# Side-chain replacements in a minibinder against an XRE family regulator

The target is an XRE family transcriptional regulator from Alphaproteobacteria.

Target sequence: MDEVEERRHVVLRNLAVHAGAARGRLRLSLDAAARLACLAPEVLAAIENGSDCASSLTVATHLALFLGLTELGLPRPRPAGME

Starting minibinder: MSEKEKRREAIDRAFDILQDLAKLADKTKGRPKLRARITKLAFIYVDYLDKGMVLEIPEEYGREFERLRREANN

The two are predicted to dock like this:
Amino acid sequence: MDEVEERRHVVLRNLAVHAGAARGRLRLSLDAAARLACLAPEVLAAIENGSDCASSLTVATHLALFLGLTELGLPRPRPAGME
Amino acid sequence: MSEKEKRREAIDRAFDILQDLAKLADKTKGRPKLRARITKLAFIYVDYLDKGMVLEIPEEYGREFERLRREANN
Repeated sequence: MDEVEERRHVVLRNLAVHAGAARGRLRLSLDAAARLACLAPEVLAAIENGSDCASSLTVATHLALFLGLTELGLPRPRPAGME
Repeated sequence: MSEKEKRREAIDRAFDILQDLAKLADKTKGRPKLRARITKLAFIYVDYLDKGMVLEIPEEYGREFERLRREANN
């Protein structure tokens, strides 16, 4: 699998874990958040429940920034000796 | 260094920068002009990543990232 595609899926999984709670902290309904993020509500729902695998990195990044997520879920180099 | 390794490193760097830009965008939500510059750069990196053009990212964007990081930390 392409390394860019791998990272796109990581970002989408991070959104599945965190996007619903982030939307709740903003006090936005699904429909309102989808409208503001320029997404169909069905796409946002699929992202939030972890069933979306098709959204582009652009869509995923835009949503993450809109929701105020500080982490995209991308791996960091681990310190030496950590197993 | 092989072409494959150079591409891998460019992808890693681009995603590291994108991750840091997301953190800076959140940190600067009270400074909308600065946040807009940070967000704009994030989408420039995303565009290069989506096109598979990570080896063609102009050096000036790396310098802009460093400027934005310094400004965001003030």

All structures and outcomes here come from a prediction model rather than from measurement, so real binding may differ.

## F15V

Can valine stand in for phenylalanine on the binder's first helix?

Prediction: F15V is computed to be strongly unfavorable. F15 lies against target V4, R7, L57 and L74, whereas valine reaches only R7 and L74. It is probably too short to span this largely nonpolar patch. The starting design remains the parent, the one on which new replacements are made.

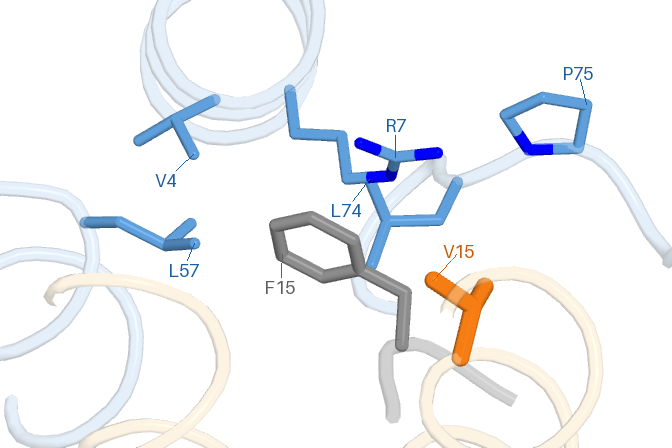
F15V beside target V4, R7, L57 and L74, with the old side chain gray, the new one orange and target residues blue. Throughout, dashed lines are the polar contacts of just the one model drawn; the text counts only contacts that most of the models share.

## R8G/K23R

What happens when the first helix gives up an arginine at position 8 and takes one at 23?

Prediction: Predicted affinity increases, and R8G/K23R becomes the parent. Glycine forfeits the salt bridge to target E3. R23 keeps lysine's salt bridge to target E71 but not its packing against T70, while binder Q19 gains a hydrogen bond to the T70 backbone. That bond may help, though neither replacement can be credited alone.

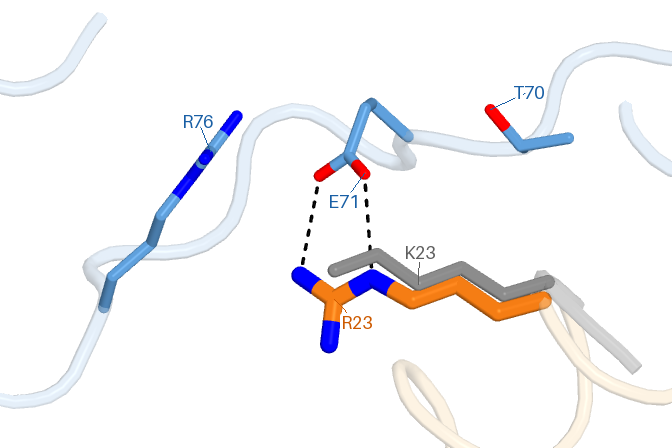
K23R with target T70, E71 and R76.

## G8A/D50P

How does alanine in the first helix fare alongside proline in the second?

Prediction: The modelled interface deteriorates sharply, and the binder cannot be placed reliably. In the parent, binder D50 hydrogen-bonds to the backbone of target L57 and T58 and to the T58 side chain. Proline cannot make those bonds and tends to disrupt helices, making it the likelier cause.

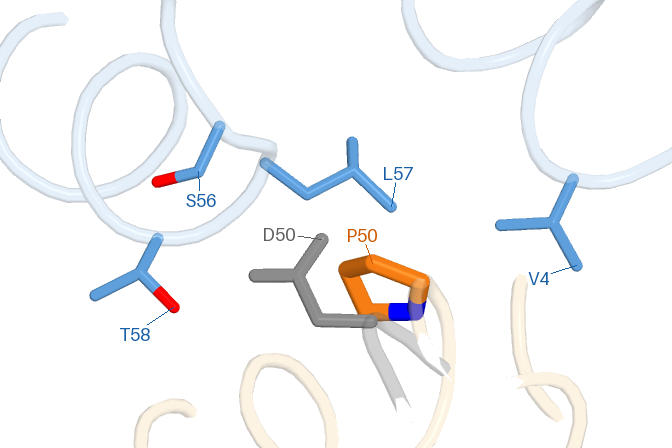
D50P laid onto the parent's pose, near target S56, L57 and T58.

## F15L/L18I

Are other hydrophobic side chains interchangeable with the first helix's F15 and L18?

Prediction: This design is far inferior by the score. Leucine at 15 loses target V4 and L57, as valine did. Binder L18 rests against target L72, but isoleucine only grazes L72 and T61. Shape and reach seem to matter as well as hydrophobicity.

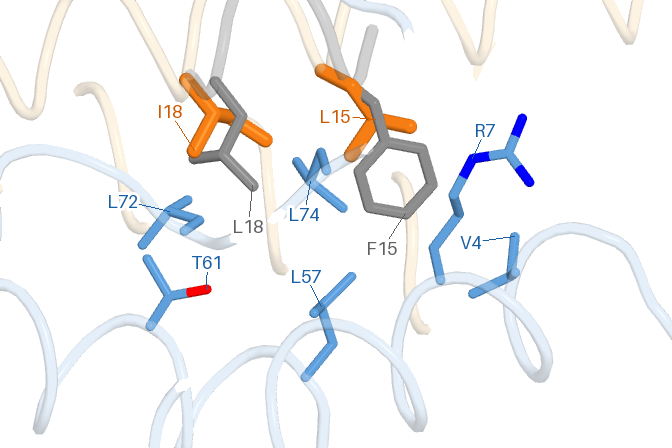
F15L/L18I among target V4, R7, L57, T61, L72 and L74.

## F15Y/F43E

What if binder F15 gains a hydroxyl while F43, on the second helix, becomes an acid?

Prediction: The pair is predicted to be highly deleterious, leaving no dependable binding arrangement. F43 had covered target T61, H62 and L65. Burying either a charge there or a hydroxyl at position 15 could be costly, and this design does not separate the two.

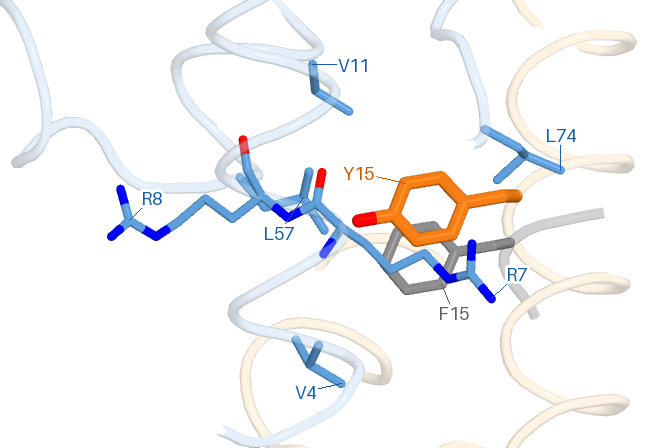
F15Y with target V4, R7, L57 and L74.

## F15H/A42L

Does histidine at binder position 15 suit the target when paired with leucine at 42?

Prediction: Predicted affinity decreases steeply, and the binder's placement becomes uncertain. Histidine offers a smaller, more polar ring to target V4, L57 and L74. On the second helix, A42 only brushed target L65, and a larger leucine might crowd its surroundings. Either could contribute.

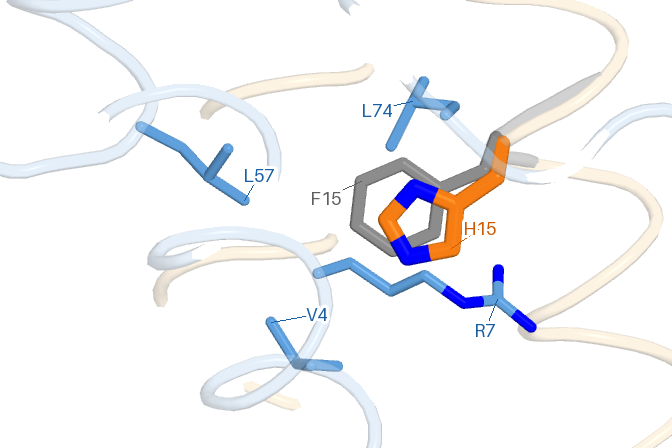
F15H superimposed on the parent's pose, with target V4, R7, L57 and L74.

## L18F

Is there room for an aromatic ring at position 18 of the first helix?

Prediction: L18F is computed to be very unfavorable. Leucine sits against target L72, but with phenylalanine the model finds no convincing complex. The ring may be too bulky for that space.

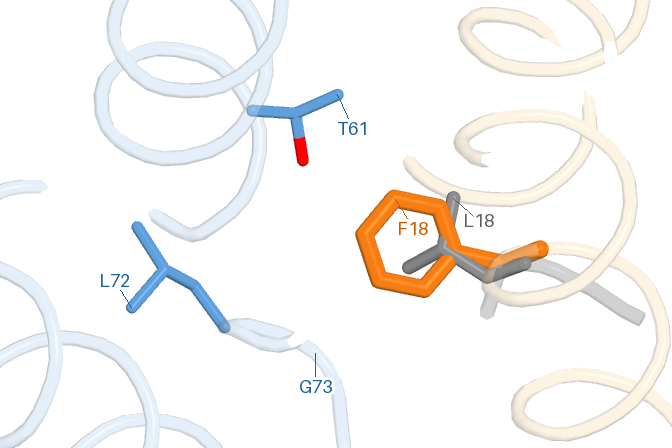
L18F near target T61, L72 and G73.

## G8Y

What does a large side chain do at binder position 8?

Prediction: G8Y is predicted to be neutral and is not carried forward. Tyrosine leans on target E3, which glycine hardly reaches, so this contact appears to add little.

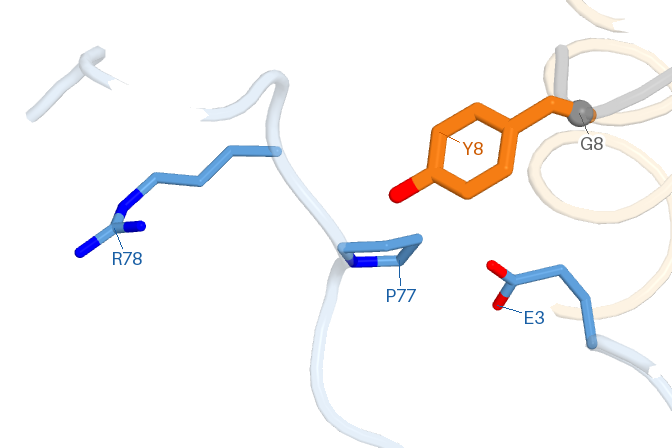
G8Y with target E3, P77 and R78.

## N74Q

Does lengthening the binder's C-terminal amide side chain matter?

Prediction: Predicted affinity is essentially unchanged, and the parent stays. Neither residue makes a lasting target contact from this loop position.

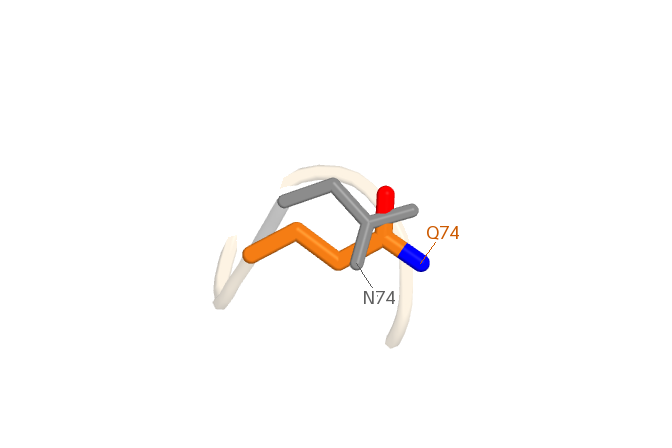
N74Q, with no target residue close enough to draw.

## F43I

Can isoleucine replace the ring at position 43 of the second helix?

Prediction: The design is comparable to the parent by the score and is not adopted. Isoleucine keeps target H62 but loses T61 and L65, while binder L18 picks up T61, perhaps compensating. An aromatic ring seems dispensable here.

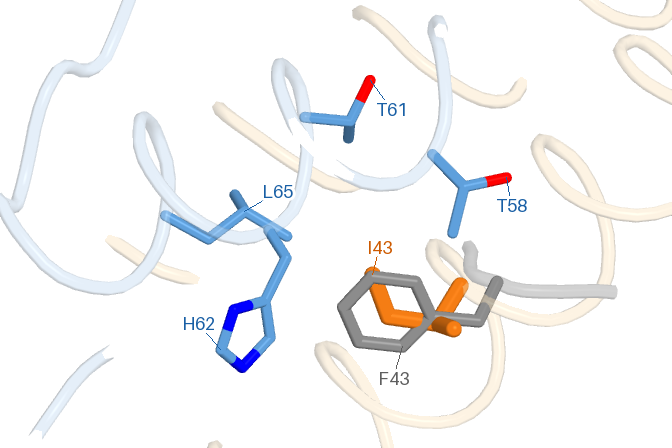
F43I facing target T58, T61, H62 and L65.

## Q19D/R23K

How does the first helix fare with an acid at 19 and lysine back at 23?

Prediction: The modelled interface deteriorates. Q19 hydrogen-bonds to the backbone of target T70 and L72, whereas aspartate bonds to that of L72 and G73. Lysine touches target T70 but lacks arginine's salt bridge to E71, and binder F15 slips off target V4 and L74. These losses plausibly outweigh the new contacts.

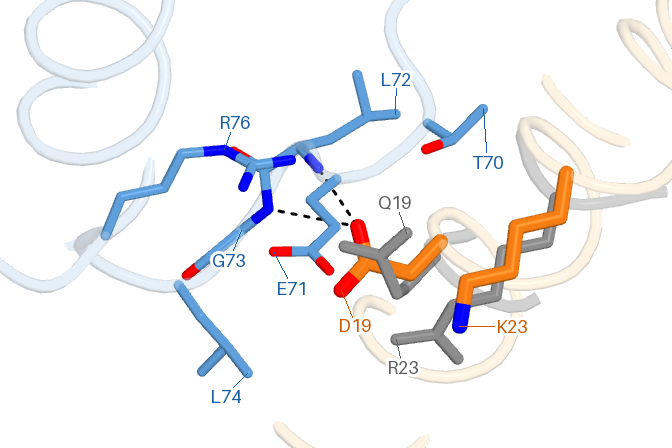
Q19D/R23K along target T70, E71, L72, G73 and L74.

## D12E/R35I

What follows from a longer acid on the first helix and isoleucine for arginine on the second?

Prediction: D12E/R35I is predicted to be strongly deleterious. Glutamate fails to keep D12's salt bridge with target R7, and isoleucine cannot supply R35's hydrogen bond to the target L65 backbone. Packing against target L65 and L72 is also lost elsewhere, suggesting that one or both polar links help seat the helices.

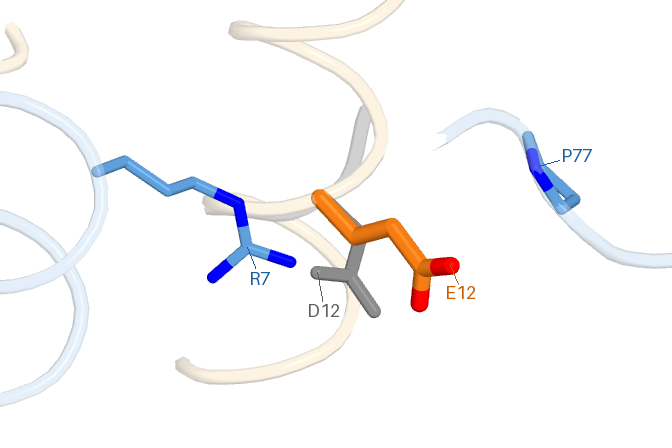
D12E with target R7 and P77.

## F15V/D50H

Does valine at binder position 15 behave differently with histidine at 50?

Prediction: Predicted affinity decreases greatly, with no trustworthy model of the complex. F15V was already very costly in the starting design, so histidine's share is unknown, although it removes the carboxylate that bonded to target L57 and T58.

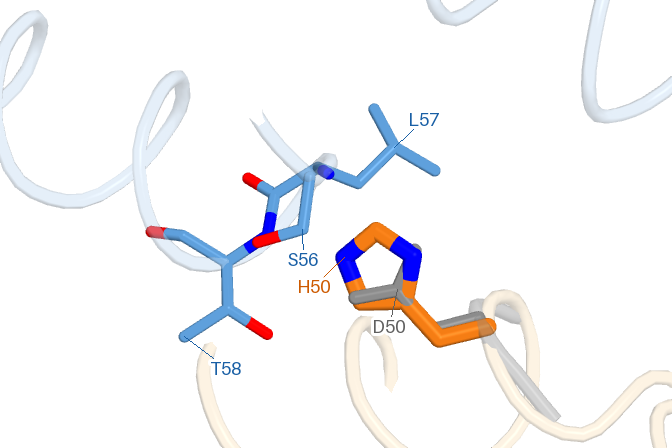
D50H overlaid on the parent's pose, beside target S56, L57 and T58.

## Q19T

Can a shorter polar residue do the job of binder Q19?

Prediction: Q19T is inferior by the score. Threonine only skims the target loop, losing the hydrogen bonds to the T70 and L72 backbone. Glutamine's length probably lets its amide reach them from the first helix.

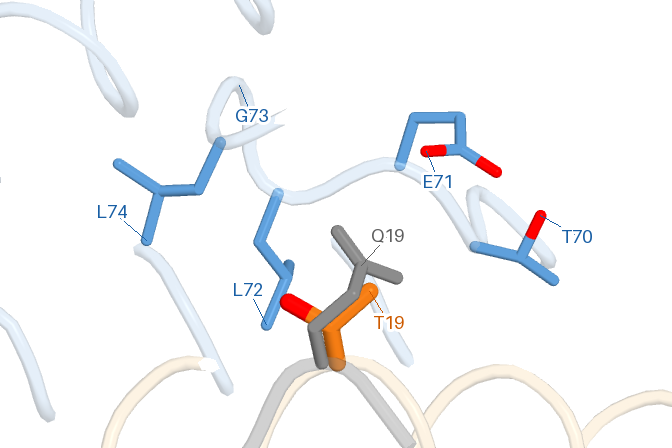
Q19T next to target T70, E71, L72 and L74.

## I11R/Q19S

What do arginine at 11 and serine at 19 do to the first helix's contacts?

Prediction: The combination is computed to be highly unfavorable, and no reliable docking emerges. I11 had nestled against target E3 and V4. Arginine could in principle pair with E3, but is a poor match for nonpolar V4. Serine, like threonine, is probably too short for Q19's bonds.

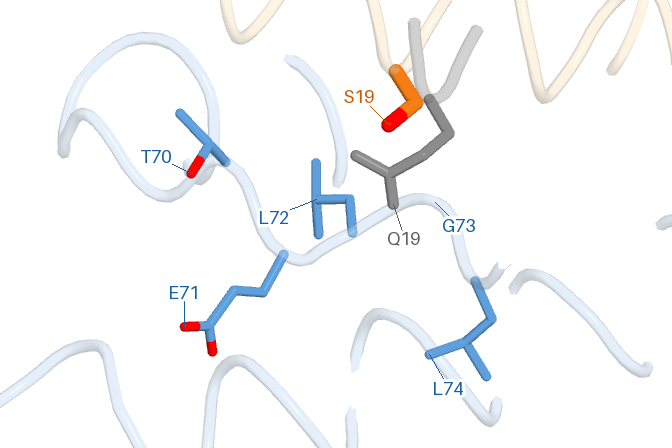
Q19S with target T70, E71, L72, G73 and L74.

## V46A

What happens when valine on the second helix is trimmed to alanine?

Prediction: The modelled interface improves greatly, and the V46A design becomes the parent. Alanine keeps target L57 and T58 while letting go of T61, and binder D50 gains contact with target S56. The smaller side chain may let the helix settle more comfortably against the target.

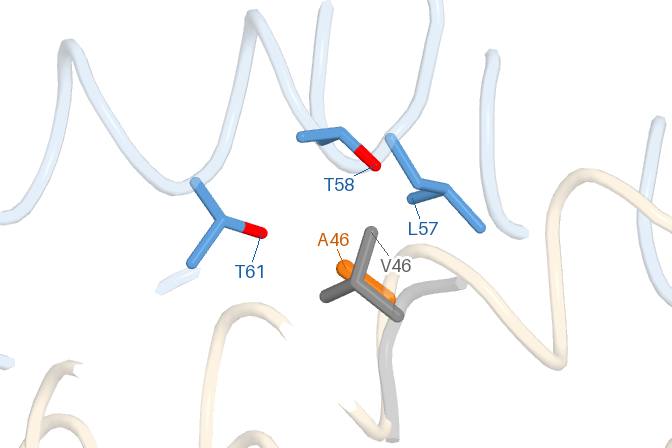
V46A against target L57, T58 and T61.

## K27R/D50E

How do charge-preserving replacements on both binder helices fare?

Prediction: K27R/D50E is predicted to be deleterious. Position 27 has no persistent target contact with either residue. Glutamate at 50 hydrogen-bonds to target S56 and T58 but loses aspartate's packing and backbone bond with L57, and binder A46 shifts from target T58 to T61. The acid's extra length is the likelier cause.

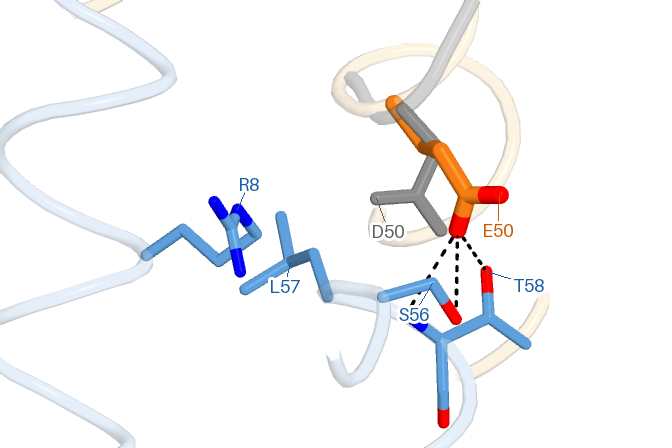
D50E with target S56, L57 and T58.

## A22L/F43L

What does leucine do at both position 22 of the first helix and 43 of the second?

Prediction: Predicted affinity increases, and both replacements are kept. A22 touched only target L72, while leucine also reaches L65 and T70. L43 retains phenylalanine's contacts with target T61 and H62. Added hydrophobic packing at 22 is a plausible explanation, though no design isolates it.

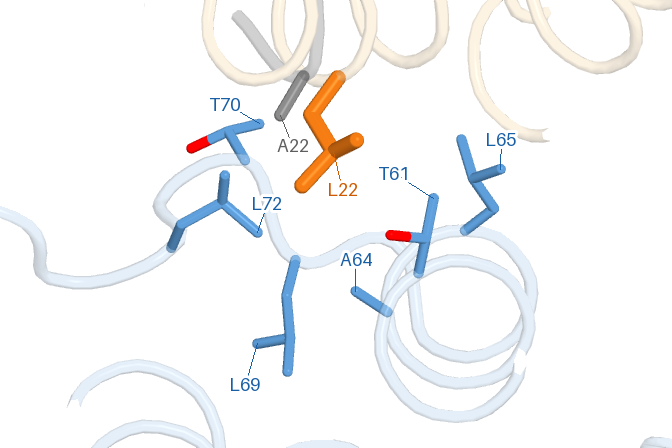
A22L among target L65, T70 and L72.

## R8G/A22L/K23R/F43L/V46A

The best design overall carries these five replacements. It is far superior to the start by the score, and its interface is predicted with confidence.

Final sequence: MSEKEKRGEAIDRAFDILQDLLRLADKTKGRPKLRARITKLALIYADYLDKGMVLEIPEEYGREFERLRREANN

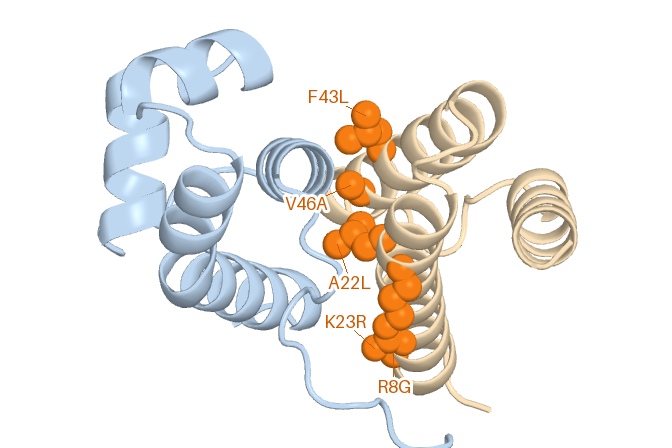
The whole complex, with the target pale blue, the binder pale orange and side chains that differ from the start as orange spheres.

## What this target wants from a binder

On the binder's first helix, the predictions favor phenylalanine at 15, spanning target V4, R7, L57 and L74, with I11 beside it and leucines at 18 and 22 against target L72. On the second, they favor a small alanine at 46 and accept aromatic or aliphatic side chains at 43.

The favored polar contacts appear to depend on reach: binder Q19 to the target backbone at T70 and L72, and binder D50 to target L57 and T58. The best design also pairs binder D12 with target R7, R23 with target E71, and R35 with the target L65 backbone, though none of these positions is varied alone.

The predictions argue against shrinking binder F15, enlarging L18 to phenylalanine or shortening Q19. Every design replacing D50 also fares worse, always alongside another replacement. Binder positions 8 and 74 appear more forgiving.